Designing a minibinder for holo-[acyl-carrier-protein] synthase

The target is bacterial holo-[acyl-carrier-protein] synthase.

Target sequence: MEIFVGNDIIEVSRIANLIENVKFLHRVFSDAEIEYCEDKANKAQNYAARFAAKEAVFKALSSKLESNYSINWKDISIEKDDNGRPIIVLYNHSEIFDNYRFDVSLSHVSDYAVANVVMYSKN

Starting binder: SKTMDEVLVDLVKALNGYPDEVFDIILMAVFSGDLSEEELEELKQLARENSGGDEEMAQEVIKALEEIKRIQDAERALQQ

Predicted starting complex, target first:
């Protein structure tokens, strides 16, 4: 079994400023993420946590993926399972799910968001 | 002088006029870590080549990228 880790921390204010740009919002976040985050009183923290998770996925993937995998920001979607736990959904990249699983943990405080991602082989 | 957050807002605003693929490439490079001089020059060239002849738009992206590099370098120097 191969195991890879990605970690990221980001300032909430940075993401709060960037999501005011409509193109940034829609190029970086999936429709599901936008729907979830716009419904929250602390939406900037929720967006920042999801951005950190996408960065963490890129870091975990960097040791295994060739540059010809065109994984875009919004293809990595942080959604919720039936128990409200965060999960990673990869759109348009089913080959990655053929070989790997992803788990994620999110945390945020007023000024910062943190994500930890574990990518591991199915075998 | 501008903060990193203000420069990132300027960059993303200037990138609005670019093809989606170019927007994604430049954004990903900026967020993946501190830019090397070589990476900076590559991104500046990408901005020029994909401006569709809009020199002012290309210069706005280039200015933002140079300021990001300057801020990154200044922060690194303070860390010793």
């Amino acid at each position: 079994m191969e195991i890879f880790v990605g970690n990221d921390i980001i300032e909430v204010s940075r993401i709060a400023n960037l999501i005011e740009n409509v193109k940034f919002l829609h190029r970086v976040f999936s429709d599901a993420e936008i729907e979830y985050c716009e419904d929250k009183a602390n939406k900037a923290q929720n967006y920042a946590a999801r951005f950190a998770a996408k960065e963490a996925v890129f870091k975990a993937l960097s040791s295994k993926l060739e540059s010809n995998y065109s994984i875009n920001w919004k293809d990595i979607s942080i959604e919720k399972d039936d128990n409200g736990r965060p999960i990673i959904v990869l759109y348009n990249h089913s080959e990655i799910f053929d070989n790997y699983r992803f788990d994620v943990s999110l945390s945020h405080v007023s000024d910062y968001a943190v994500a930890n991602v574990v990518m591991y082989s199915k075998n | 002088s501008k903060t990193m957050d203000e420069v990132l807002v300027d960059l993303v605003k200037a990138l609005n006029g670019y093809p989606d693929e170019v927007f994604d490439i430049i954004l990903m490079a900026v967020f993946s870590g501190d830019l090397s001089e070589e990476e900076l020059e590559e991104l500046k060239q990408l901005a020029r080549e994909n401006s569709g002849g809009d020199e002012e738009m290309a210069q706005e992206v280039i200015k933002a990228l140079e300021e990001i590099k300057r801020i990154q370098d200044a922060e690194r120097a303070l860390q010793q």

All structures and binding effects here come from calculation rather than experiment.

1. What does V7→A/D24→Q/L27→M/S32→E do to the binder, whose D24 pairs with target R27 and L27 rests on target F24, while V7 and S32 make no lasting contact? Predicted affinity falls. The binder shifts, bringing Q24 to target S13 and N17, M27 to target L18, and E32 to target N21 and K23. These contacts may not repay those lost, including binder D5's salt bridge to target R14.

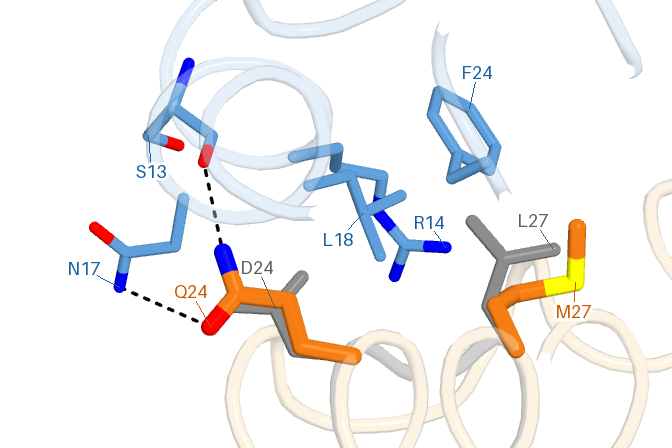
D24→Q/L27→M near target S13, N17, L18 and F24, with old side chains gray, new ones orange and target residues blue. Dashes in these pictures mark polar contacts in a single prediction; the text follows the consensus of the predictions, so the two can differ.

2. Binder F23 lies against target K23, F24 and R27, D24 pairs with target R27, F31 meets target L18, F51 and W73, and K13 grazes target N21. How does K13→R/F23→N/D24→N/F31→H fare? The calculation strongly disfavors it and finds no reliable pose. Making two phenylalanines polar probably costs hydrophobic contact, though the substitutions cannot be separated.

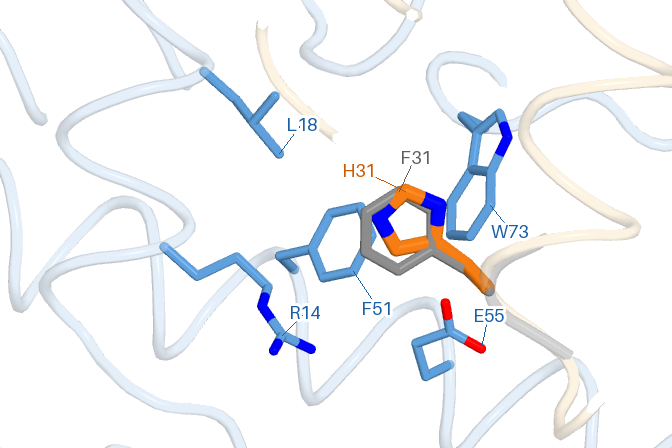
F31→H with target L18, F51 and W73.

3. What about Y18→W/M28→I, where binder Y18 hydrogen-bonds through its backbone to target K23, and M28 leans on target F58 and W73? The modelled interaction gets much weaker, and the binder's placement becomes uncertain. Either the larger ring or the branched isoleucine could fit poorly.

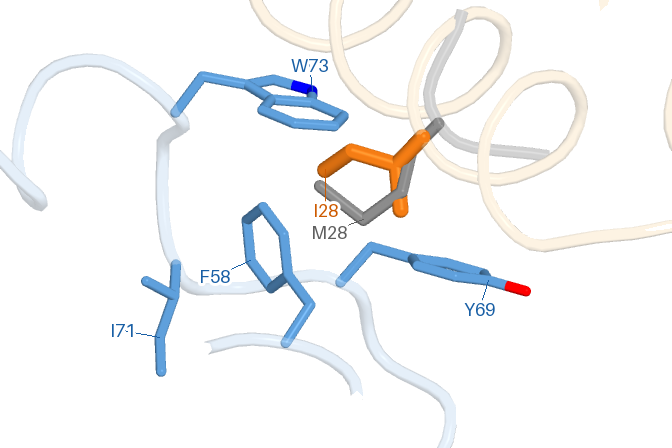
M28→I with target F58, I71 and W73.

4. Can F31→V alone maintain the binder's hold on target L18, F51 and W73? Predicted affinity falls sharply, with no dependable pose. Valine is hydrophobic too, but probably too short to span this patch.

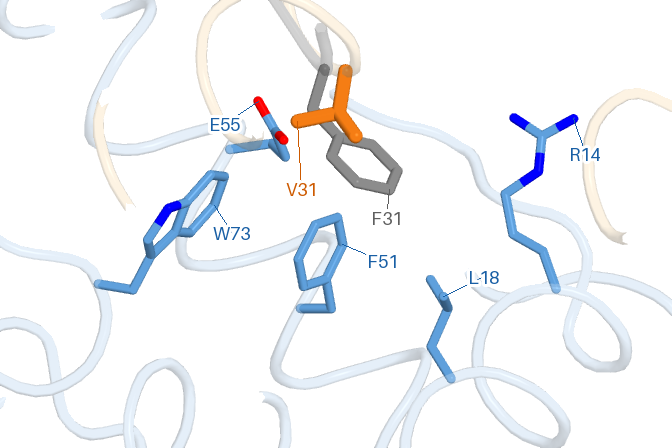
F31→V with target L18, F51 and W73.

5. Binder D20, early in helix 2, forms salt bridges with target K23 and R27. What follows from D20→P? The mutant is heavily disfavored by the calculation, which cannot place it convincingly. Proline removes the negative charge and constrains the backbone, and either could be responsible.

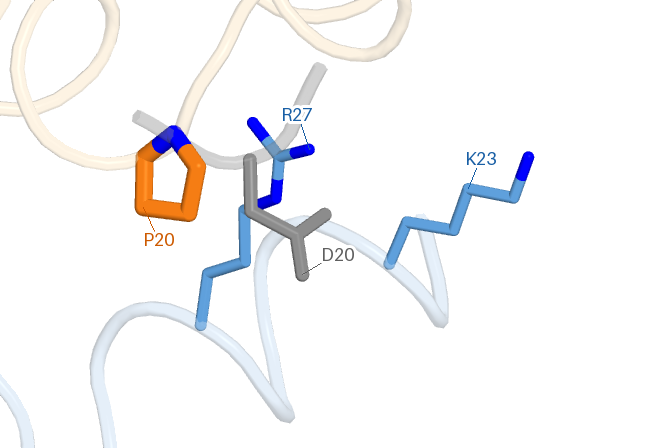
D20→P with target K23 and R27.

6. Binder Y18, in a loop, bonds to target K23 through its backbone. What does Y18→E change? The modelled interaction becomes far weaker, leaving no trustworthy pose. Glutamate has the same backbone, so that contact offers no explanation. The ring may instead support the binder's own loop.

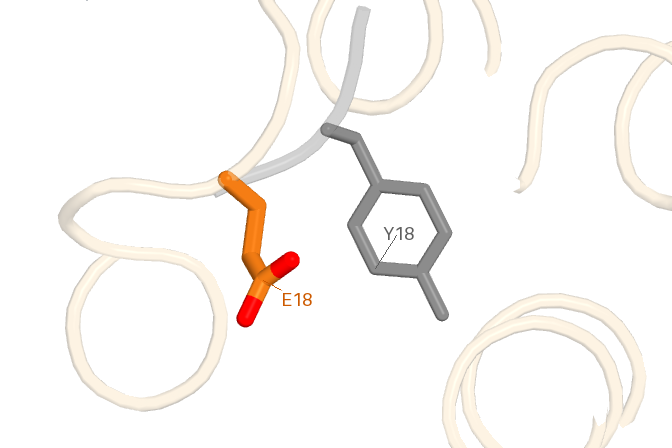
Y18→E, with no target residue near enough to draw.

7. What happens with D24→Q/M28→Q, replacing the binder's partners for target R27 and for target F58 and W73, respectively? Predicted affinity rises, making this the best design so far. Q24 lies along target N72 and W73 and hydrogen-bonds to W73, while Q28 retains methionine's neighbors. The backbones of binder L15 and Y18 now bond to target R27. Long, neutral amides may suit this partly polar surface, though neither substitution is tested alone.

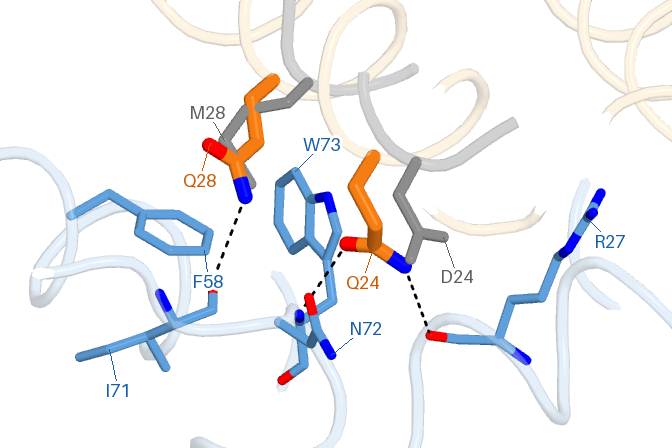
D24→Q/M28→Q with target R27, F58, N72 and W73.

8. Binder N16 now hydrogen-bonds to target N21 and K23, and Q28 sits against target F58 and W73. Where does N16→Q/Q28→I lead? The modelled interaction gets much weaker. In a different pose, Q16 only brushes target R14, and I28 meets target L18 and N21. Both mutants with I28 fare badly, which suggests a poor fit, but each has a second substitution.

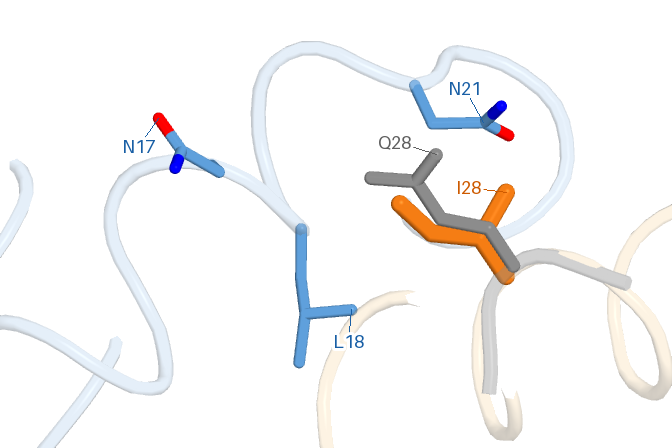
Q28→I with target N17, L18 and N21.

9. How does the binder take L15→K/F31→A, given that L15's backbone bonds to target R27 and F31 touches target F51? Predicted affinity drops steeply, and no credible pose emerges. Alanine presumably leaves a gap, as valine may have, and lysine could be unwelcome near the target's arginine.

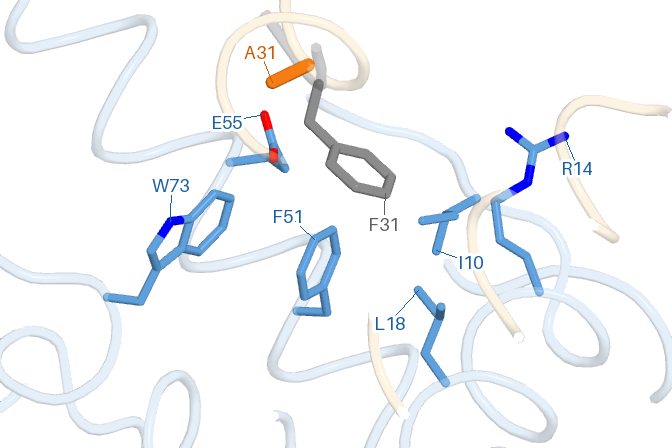
F31→A with target L18, F51 and W73.

10. Binder D5 bonds to target S13 and R14 but sits near the like-charged target E11. V9 touches target N17, N16 target N21 and K23, and L27 target F24 and W73. What comes of D5→Y/V9→T/N16→D/L27→Y? The calculation strongly disfavors it. Y5 covers target S13, R14 and N17, T9 hardly makes contact, D16 keeps its neighbors, and Y27 trades target W73 for F51. The lost salt bridge to R14 is one plausible cause.

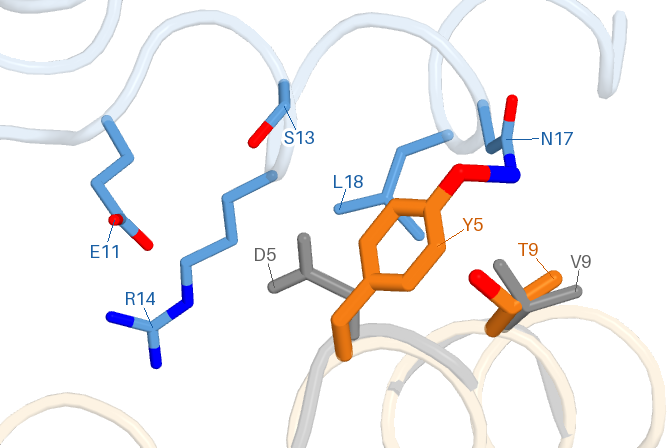
D5→Y/V9→T with target E11, S13, R14 and N17.

11. Binder S32, in helix 2, has no lasting contact with the target. What does S32→R do? The modelled interaction gets stronger, and this becomes the best design so far. R32 forms a salt bridge with target E55, which binder Q28 now also hydrogen-bonds to. Arginine's length and positive charge likely engage an acid that serine could not reach.

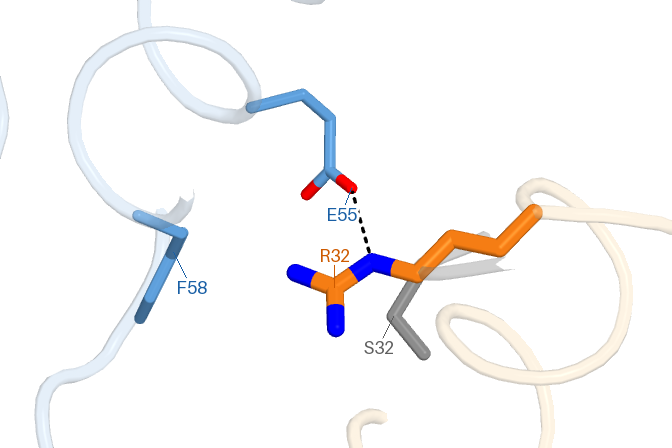
S32→R with target E55 and F58.

12. What about Y18→F/Q24→D/Q59→E/E75→I, when binder Y18's backbone bonds to target R27, Q24 engages target I71, N72 and W73, and the two helix 4 positions make no lasting contact? Predicted affinity is essentially unchanged, and the mutant is not kept. D24 regains its salt bridge to target R27, and F18's backbone bonds to target K23. The two arrangements may be comparable, and position 18 appears able to do without its hydroxyl.

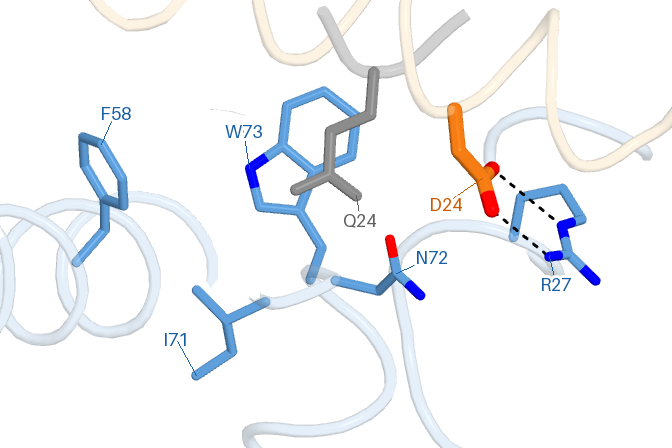
Q24→D with target R27, I71, N72 and W73.

13. Binder P19, in the loop, only skims target R27. Does P19→S matter? The calculation is indifferent, so proline stays. Serine makes the same glancing contact, suggesting that this side chain contributes little.

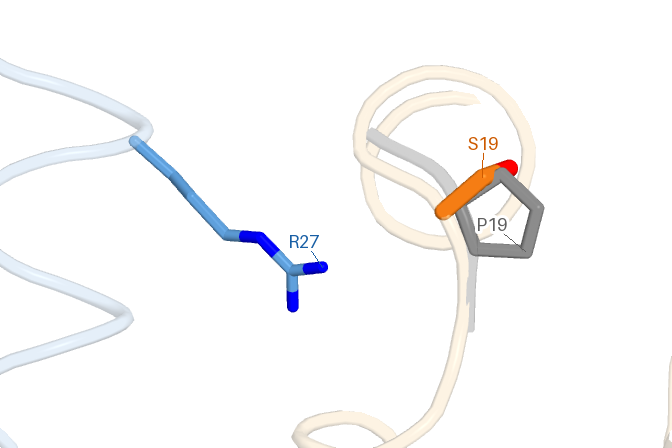
P19→S with target R27.

14. And N16→D/P19→S, with binder N16 lying against target K23 and P19 skimming target R27? The modelled interaction holds about level, and the best design so far stands. D16 keeps asparagine's contacts, probably because their shapes are similar, and its charge brings no evident gain.

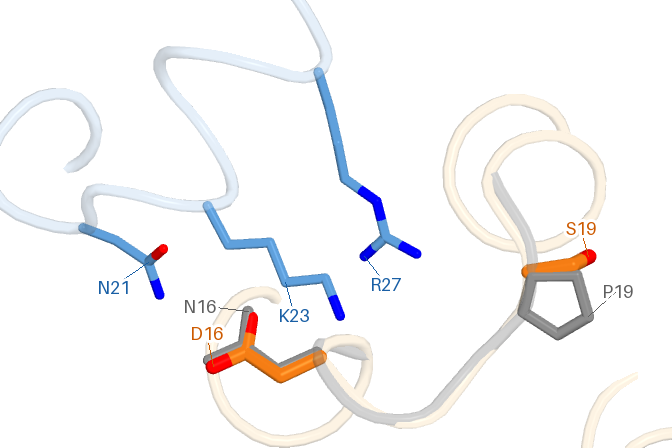
N16→D/P19→S with target N21, K23 and R27.

15. What of N16→D/P19→S/E21→D/D34→P, which also changes binder E21, grazing target S70, and D34, a loop residue with no lasting contact? Predicted affinity rises, and all four substitutions enter the best design so far. D16 adds a hydrogen bond to target N21, while binder Q24 and Q28 find the backbones of target R27 and I71, respectively. The previous mutant points to D21 or P34 as the difference, but neither holds a target contact. They may act through the binder's shape.

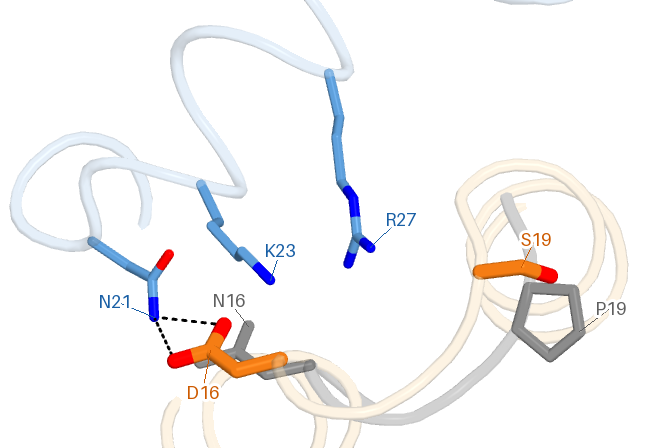
N16→D/P19→S with target N21, K23 and R27.

16. Binder V9 touches target N17, V12 target L18, N21 and F24, Q24 target R27, N72 and W73, and R32 target E55 and F58. How does V9→I/V12→N/Q24→E/R32→Y do? The modelled interaction gets far weaker, with no reliable placement. Losing the E55 salt bridge and making position 12 polar could both contribute.

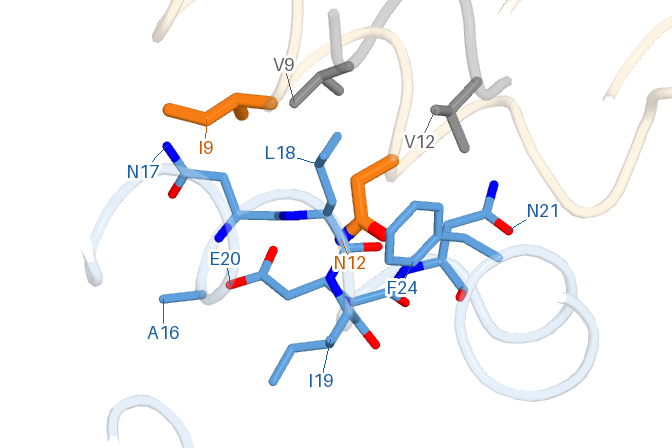
V9→I/V12→N with target N17, L18, N21 and F24.

17. What does L8→F/Q24→R/F31→L/R32→H bring, with binder L8 against target R14, Q24 beside target N72, F31 on target L18, F51 and W73, and R32 paired with target E55? The calculation disfavors it. F8 stays on R14, and R24 reaches target F58, I71 and W73. However, L31 retains only F51, and H32 offers E55 a hydrogen bond in place of a salt bridge. Those losses may outweigh the gains.

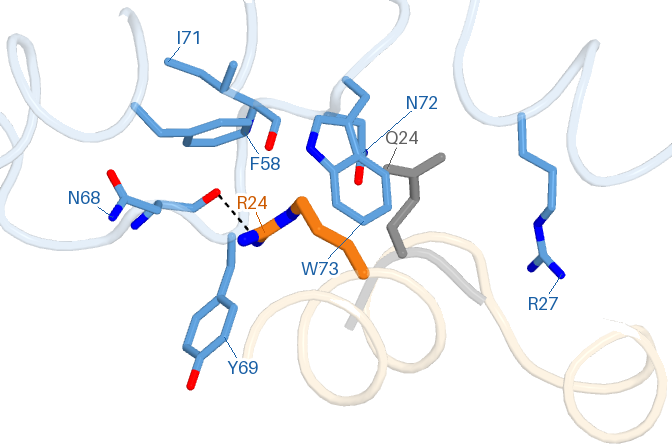
Q24→R with target F58, I71, N72 and W73.

18. Binder V12 and L27 both touch target F24, Q24 bonds to the backbones of target R27 and W73, and R32 pairs with target E55. What results from V12→N/Q24→N/L27→Y/R32→H? Predicted affinity falls. N12 and Y27 keep the old neighbors, N24 bonds to target N72 and W73 but loses R27, and H32 again makes only a hydrogen bond to E55. Mostly uncharged histidine is probably a poorer partner for that acid, though the other substitutions may share the cost.

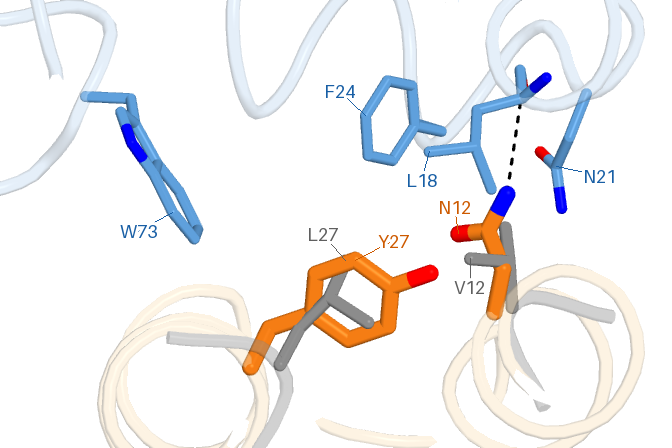
V12→N/L27→Y with target L18, N21, F24 and W73.

The best design overall is mutant 15, which carries N16→D/P19→S/E21→D/D24→Q/M28→Q/S32→R/D34→P. Its predicted affinity is far above the starting binder's, and its interface is modelled with confidence.

Final binder: SKTMDEVLVDLVKALDGYSDDVFQIILQAVFRGPLSEEELEELKQLARENSGGDEEMAQEVIKALEEIKRIQDAERALQQ

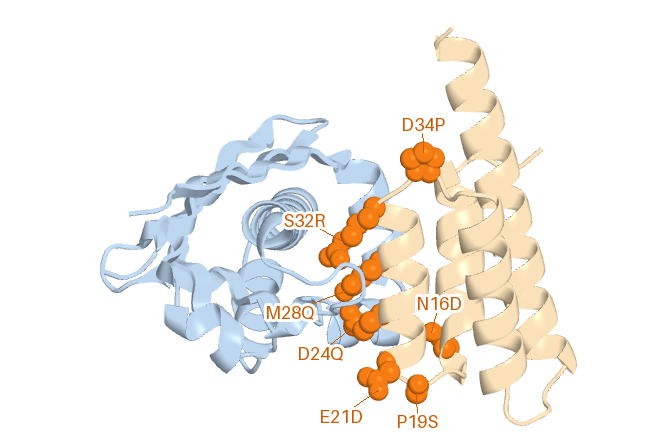
The final complex, with the target pale blue, the binder pale orange and side chains changed from the start as orange spheres.

The predictions favor a hydrophobic center in which binder V12, F23, L27 and F31 together cover target L18, F24, V28, F51 and W73. The clearest evidence is for phenylalanine at binder position 31, since every mutant replacing it loses predicted affinity.

Around this center, the calculation favors complementary charges: binder R32 for target E55, D20 for target R27 and, less directly tested, D5 for target R14. Glutamines at binder positions 24 and 28 suit the surface around target I71 to W73, although aspartate at 24 appears workable. Binder position 16 takes asparagine or aspartate beside target N21 and K23, and position 18 appears to accept tyrosine or phenylalanine.

The binder substitutions that the predictions most clearly warn against are valine at 31, proline at 20 and glutamate at 18. Isoleucine at 28, polar residues at 12 or 23, and replacements for R32 also look unfavorable, but were tried only alongside other changes.